# Mutating a nanobody against *Vibrio cholerae* apo-citrate lyase phosphoribosyl-dephospho-CoA transferase

The target was the probable apo-citrate lyase phosphoribosyl-dephospho-CoA transferase of *Vibrio cholerae* serotype O1.

Target sequence: MSHHPDLSVSLDQLLLRKEVRVRQQGEWLKRHSLPLVSFTVNMPGAVKLNAASQTVMDAGMRAIQELCQKTGWRQVACQLLVEKTGPEAFVVIQAPSASMLKKAMMKIEREHPLGRLMDLDVIDVDGHIISRQGAQLPRRRCLLCERDAVICARSRRHSVEALLAKIEEMTHDYSCCA

Starting nanobody: EVQLLESGGGEVQPGGSLRLSCAASGFTFSGAVMSWYRQAPGKQREWVSHIFLIGLTYYAESVKGRFTISRDNAKNTLYLQMSSLRAEDTAVYYCARGSPVRPTRVDVWGQGTLVTVKP

The predicted pose of the binder on its target:
Amino acid sequence: MSHHPDLSVSLDQLLLRKEVRVRQQGEWLKRHSLPLVSFTVNMPGAVKLNAASQTVMDAGMRAIQELCQKTGWRQVACQLLVEKTGPEAFVVIQAPSASMLKKAMMKIEREHPLGRLMDLDVIDVDGHIISRQGAQLPRRRCLLCERDAVICARSRRHSVEALLAKIEEMTHDYSCCA
Amino acid sequence: EVQLLESGGGEVQPGGSLRLSCAASGFTFSGAVMSWYRQAPGKQREWVSHIFLIGLTYYAESVKGRFTISRDNAKNTLYLQMSSLRAEDTAVYYCARGSPVRPTRVDVWGQGTLVTVKP
Repeated sequence: MSHHPDLSVSLDQLLLRKEVRVRQQGEWLKRHSLPLVSFTVNMPGAVKLNAASQTVMDAGMRAIQELCQKTGWRQVACQLLVEKTGPEAFVVIQAPSASMLKKAMMKIEREHPLGRLMDLDVIDVDGHIISRQGAQLPRRRCLLCERDAVICARSRRHSVEALLAKIEEMTHDYSCCA
Repeated sequence: EVQLLESGGGEVQPGGSLRLSCAASGFTFSGAVMSWYRQAPGKQREWVSHIFLIGLTYYAESVKGRFTISRDNAKNTLYLQMSSLRAEDTAVYYCARGSPVRPTRVDVWGQGTLVTVKP
């Protein structure tokens, strides 16, 4: 028997965090007047803060830094937040446009070994989220079967345990080879 | 193979201090959530503290303010600084690695090190 802190988060806690995140996005946009990357980690189940999610955040932050070096786009500011609802980051990037920034973020999500666990939202200076459909970009794929993630989740094709086992494998393989 | 080797246990007077160490090998230490547990004679093993990759820490209420968990990723070593020790802190202390997705589920245990607080 353990007196562990309860690391599980409720739907109400996730919704509250999302509300606060939107307010924070607005504050960052007002301060810098540049496109913003709002980075969260796709973690199934009730435990959002774990070794896997932190590994994904570290990997994604490195990938963004490498992108900026390669493109010459300047990373103007960033903040890493670690909360029970999972790690998050805000990154302000001086890119030619929010649309070009979103295409670059989508490339990271598609090509990086942990990219399918990354949610790299781009918000333009007017506060609009650049959506995958609005940018005419591919929908997110399921971790296990390469089907559309929303459709796969709706039909409950995979258990939370199966998704977690895949994530464990992906982050282990990345850490061993990185 | 994954190994966790604790050291630093011993006898101490009430109110005293000890520092426990755990040498880790066989895995990427910096990528793991690490923990201390303890087991007093005749009792169930109980959680003491967690430390996450970025150094976020959690403590059992019974040790809060007296124990400090820390890690040195360059040395692959986990620490537990214990101060203001009490008789009820007498236990075998175990270093543990948590599951990558469920940190409170232990997937590797150390052998343990005995701490005795003499009345």

Every structure and binding outcome described here was predicted by computation rather than measured.

## Step 1: Leu53 to Asn

Leu53, in the binder's CDR2 (each chain is numbered sequentially), rested against target Ala51 and Gln54. With Asn in its place, the modelled interaction got weaker, and the starting nanobody remained the working design. Asn53 hydrogen-bonded to Gln54 but no longer touched Ala51, suggesting that the polar bond did not repay the lost nonpolar contact.

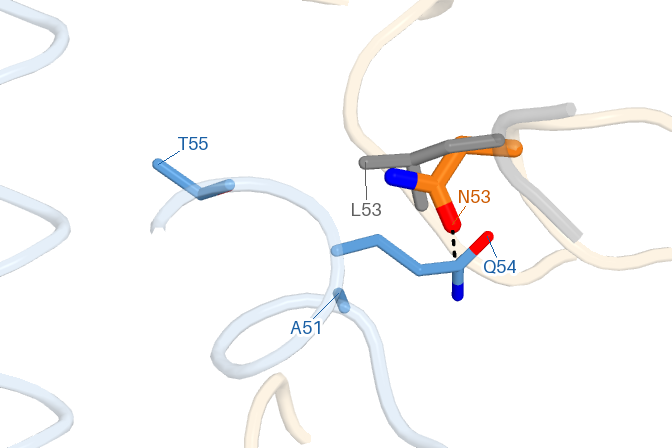
Leu53 to Asn, with the old side chain in gray, the new in orange, and target Ala51, Gln54 and Thr55 in blue. In every panel, a dashed line is a polar contact in that particular model; only those that persist from model to model count as bonds in the text.

## Step 2: Phe52 to Thr

Phe52 of CDR2 lay against target Leu49 and Gln54. Mutation to Thr was computed to be unfavorable, so Phe stayed. The mutant could not be placed reliably, but a small, polar side chain probably could not cover the surface that the ring had.

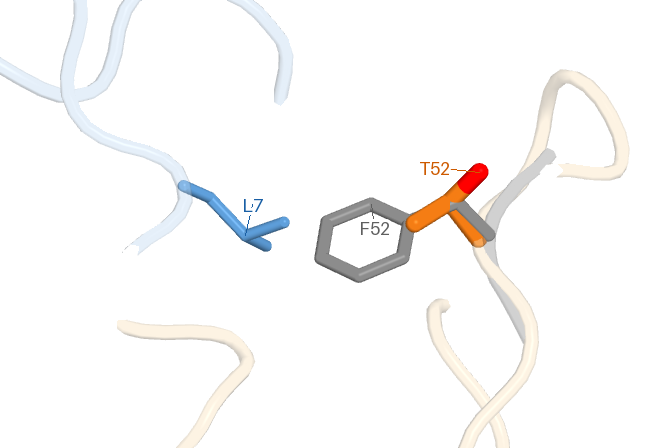
Phe52 to Thr near target Leu7, with the old binder overlaid on the new pose.

## Step 3: Ile54 to Phe

Ile54 of CDR2 met the target through a backbone hydrogen bond to Gln54. Phe was predicted to be helpful and entered the working design.

Phe54 kept that bond and settled against target Gln54, Met57, Asp58, Leu80 and Val82, while binder Leu53 gained its own backbone hydrogen bond to Gln54. The ring probably helped by reaching a largely hydrophobic patch between a helix and a strand.

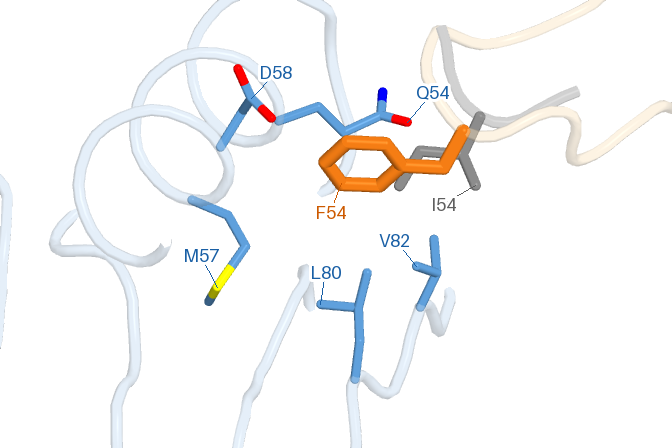
Ile54 to Phe among target Gln54, Met57, Asp58, Leu80 and Val82.

## Step 4: Pro103 to Leu

In CDR3, Pro103 touched target Leu7 and Asn50. The modelled interaction became far weaker with Leu, and Pro was retained. No dependable pose emerged. Proline restricts the backbone, so its removal may have loosened the loop, or Leu may have fitted poorly.

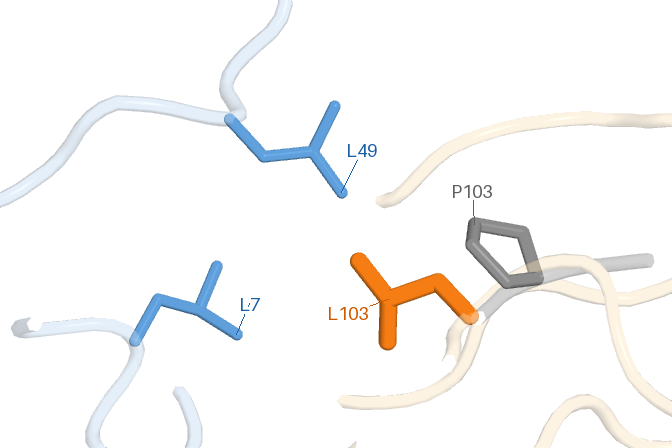
Pro103 to Leu near target Leu7 and Leu49, with the old binder overlaid on the new pose.

## Step 5: Gly31 to Phe

Gly31 of CDR1 only grazed target Ala51 and Thr55. Mutation to Phe was computed to be favorable and was carried forward.

The ring lay against target Thr55, Asp58, Ser175 and Ala178, and binder Val101 picked up a contact with target Met43. Since glycine has no side chain, the likely gain was newly buried surface between a target helix and the C-terminal end.

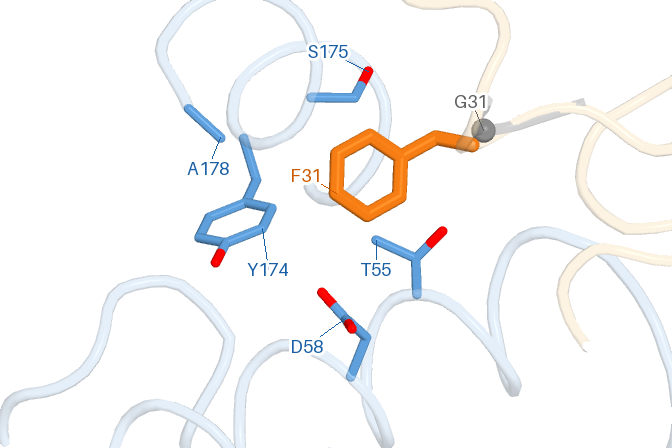
Gly31 to Phe beside target Thr55, Asp58, Tyr174, Ser175 and Ala178.

## Step 6: Pro100 to Ala

Pro100 of CDR3 made backbone-to-backbone hydrogen bonds with target Ala51 and Ala52 and leaned on Glu168. Ala was predicted to be very harmful and was discarded. The resulting pose was too uncertain to interpret, though the proline ring may have been holding the backbone in position for those bonds.

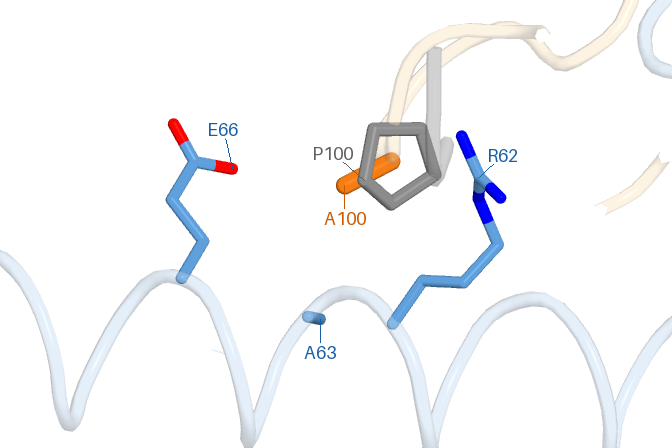
Pro100 to Ala near target Arg62, Ala63 and Glu66, with the old binder overlaid on the new pose.

## Step 7: Leu56 to Trp

Leu56 of CDR2 contacted target Val82. Trp weakened the modelled interaction, so the working design kept Leu.

Trp56 reached target Leu49 and Lys84 as well as Val82, and binder Arg105 gained a salt bridge to target Glu168. However, binder Phe54 lost touch with target Asp58. The bulky indole may have disturbed its well-placed neighbor.

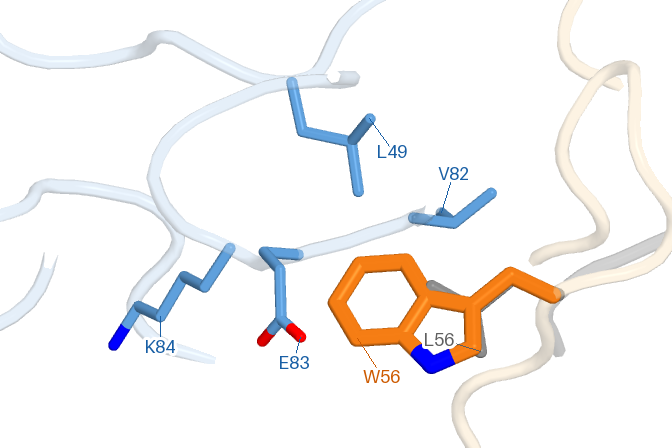
Leu56 to Trp beside target Leu49, Val82, Glu83 and Lys84.

## Step 8: Pro100 to Trp

Binder Pro100, bonded to the target backbone at Ala51 and Ala52 and touching Glu168, was next mutated to Trp. This was computed to be unfavorable and was not kept.

Trp100 preserved those bonds, spread onto target Thr171, His172 and Ser175, and hydrogen-bonded to Thr171. Meanwhile, binder Phe54 lost its backbone bond to target Gln54. The added surface apparently did not make up for that loss or for proline's rigidity.

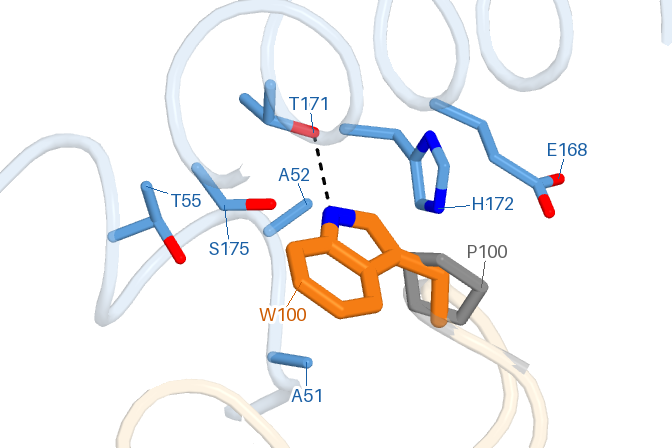
Pro100 to Trp among target Ala51, Ala52, Glu168, Thr171, His172 and Ser175.

## Step 9: Pro103 to Ile

Ile replaced binder Pro103, which sat against target Leu7 and Asn50. The mutation was predicted to be harmful, and Pro stayed.

Ile103 touched the same residues, but contacts shifted along CDR3: Val101 left target Met43, Arg102 lost its salt bridge to target Glu161, and Arg105 formed one with target Glu168. Together with the Leu result, this suggested that Pro103 helped shape the loop.

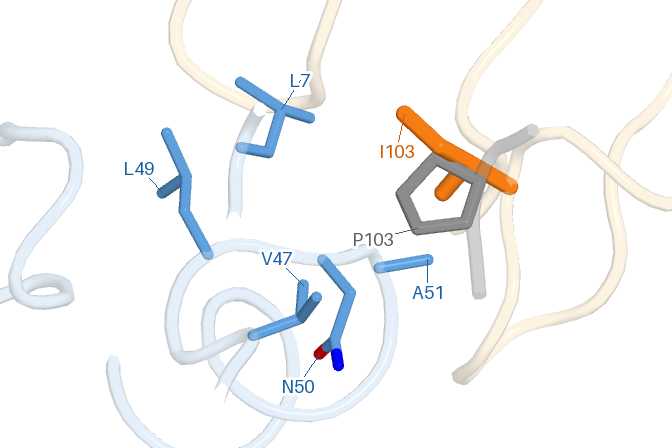
Pro103 to Ile beside target Leu7, Val47, Leu49, Asn50 and Ala51.

## Step 10: Leu53 to Phe

Binder Leu53 now touched target Ala51 and Gln54, with a backbone hydrogen bond to the latter. Phe made the modelled interaction much weaker and was dropped. The mutant had no trustworthy placement; perhaps the site was too tight for a rigid ring.

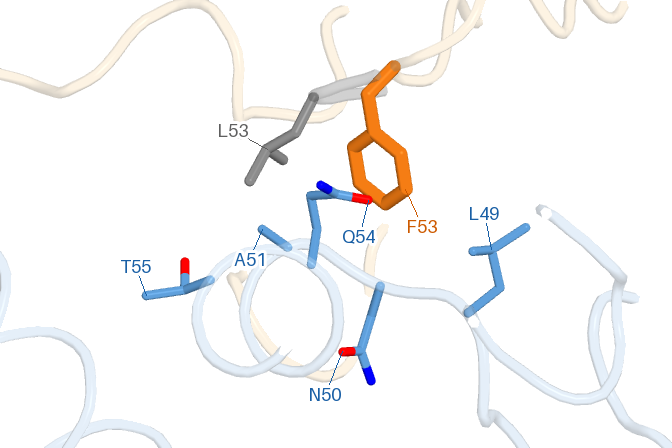
Leu53 to Phe near target Leu49, Asn50, Ala51, Gln54 and Thr55, with the old binder overlaid on the new pose.

## Step 11: Ser99 to Asn

Ser99 of CDR3 hydrogen-bonded to target Glu168. Asn was predicted to be harmless but offered no clear gain, so Ser remained.

Asn99 only brushed Glu168, and binder Asp107 came close to that like charge. Binder Arg102 lost its salt bridge, while framework Gln44 and Trp47 gained contacts at the target's N-terminus. These shifts did not readily explain the neutral outcome.

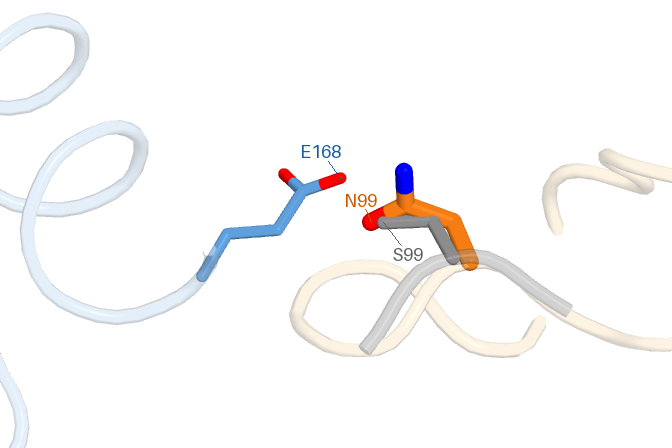
Ser99 to Asn beside target Glu168.

## Step 12: Pro100 to Lys

This step put Lys in place of binder Pro100, the partner of target Ala51, Ala52 and Glu168. The modelled interaction got weaker, leaving the working design unchanged.

Lys100 kept the backbone bonds and lay along target Ala51, Glu168, Thr171 and His172 without forming a salt bridge. Long side chains such as Lys and Trp may have recovered some of what Ala lost, but none matched proline.

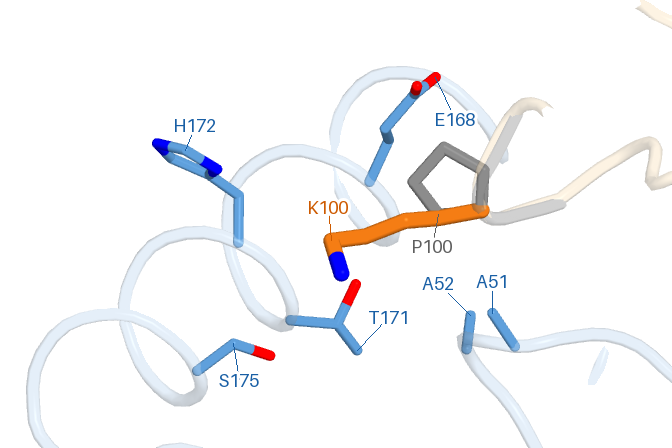
Pro100 to Lys among target Ala51, Ala52, Glu168, Thr171, His172 and Ser175.

## Step 13: Tyr58 to Ile

Tyr58 of CDR2 rested on target Pro5 and Leu7. With Ile, the modelled interaction got stronger, and the mutation joined the working design.

Ile58 touched only Pro5, while binder Phe31 gained contact with target Tyr174. The local contacts did not explain the improvement, although a smaller side chain may have let the binder seat better.

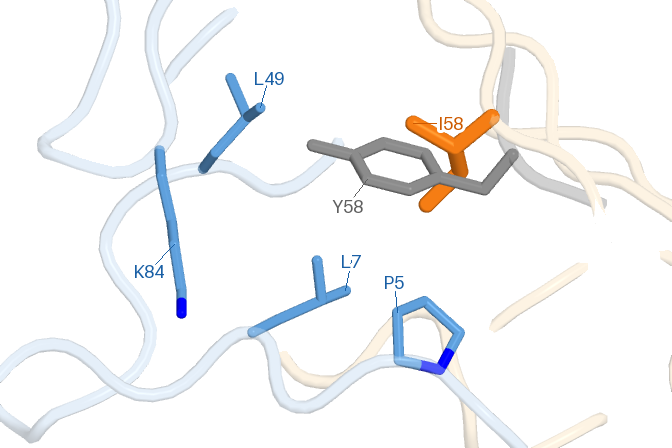
Tyr58 to Ile near target Pro5, Leu7, Leu49 and Lys84.

## Step 14: Phe31 to Arg

Binder Phe31 covered target Thr55, Asp58, Tyr174, Ser175 and Ala178. Arg was computed to be unfavorable, so Phe was retained.

Arg31 formed a salt bridge with Asp58 but gave up Tyr174 and Ala178 and approached the positive charge of target Arg62. Binder Thr28 also lost its hydrogen bond to target Ser175. These losses and the repulsion probably outweighed the new ion pair.

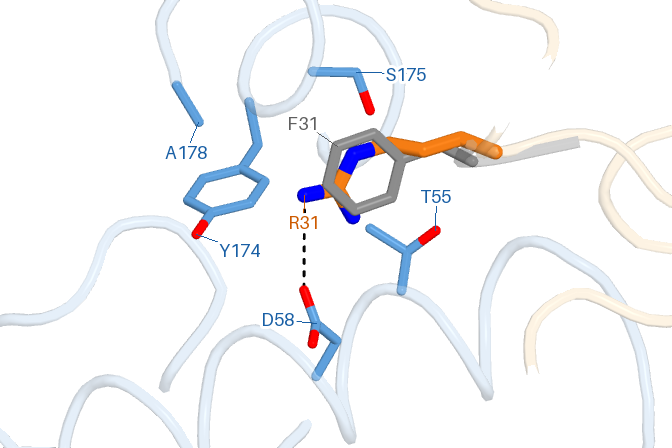
Phe31 to Arg beside target Thr55, Asp58, Tyr174, Ser175 and Ala178.

## Step 15: Ile58 to Val

Binder Ile58, in contact with target Pro5, was shortened to Val. The mutation was predicted to be harmful and was set aside.

Val58 still touched Pro5, so the cause was unclear. Binder Phe31 lost target Asp58, and framework Tyr37 and Trp109 gained target Met1, hinting at a shift in how the binder sat.

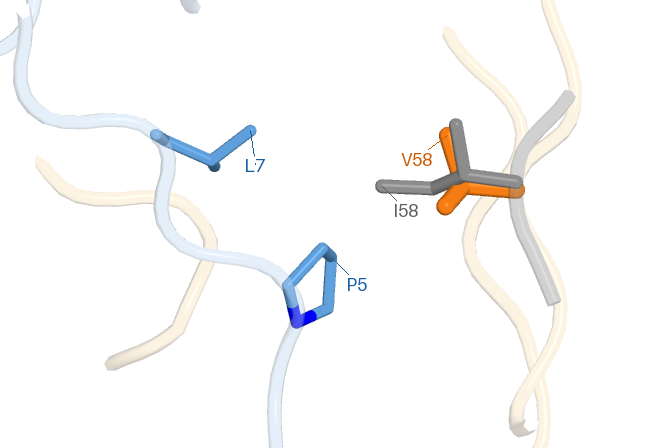
Ile58 to Val near target Pro5 and Leu7.

## The final design

The best design carried Gly31 to Phe, Ile54 to Phe and Tyr58 to Ile. Its modelled interaction was far stronger than the starting nanobody's, and its interface was predicted with confidence.

Final sequence: EVQLLESGGGEVQPGGSLRLSCAASGFTFSFAVMSWYRQAPGKQREWVSHIFLFGLTIYAESVKGRFTISRDNAKNTLYLQMSSLRAEDTAVYYCARGSPVRPTRVDVWGQGTLVTVKP

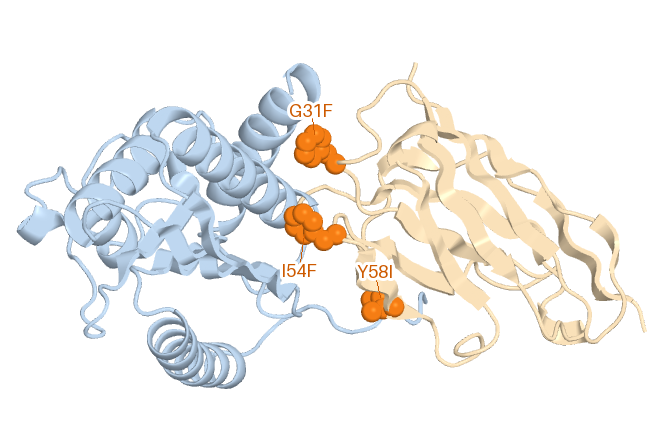
The final complex, with the target in pale blue, the binder in pale orange and the mutated side chains as orange spheres.

## What this target wants from a binder

The predictions favored Phe at binder positions 31 and 54, the former reaching from target Thr55 to Tyr174 and the latter covering target Met57, Leu80 and Val82. Elsewhere in CDR2, they favored nonpolar side chains of particular sizes: Phe52, Leu53, Leu56 and Ile58. In CDR3, they preferred Pro100, bonded to the target backbone at Ala51 and Ala52, and Pro103, against target Leu7 and Asn50. Binder Tyr37, Trp47 and Thr104 met target His4, and binder Val101 met target Met43 and Leu164, though these positions were never varied.

The predictions argued against replacing either proline, putting Thr at 52, Asn at 53 or Arg at 31, enlarging 53 or 56 to an aromatic, or trimming 58 to Val. An added hydrogen bond, salt bridge or broader contact did not by itself ensure stronger predicted binding.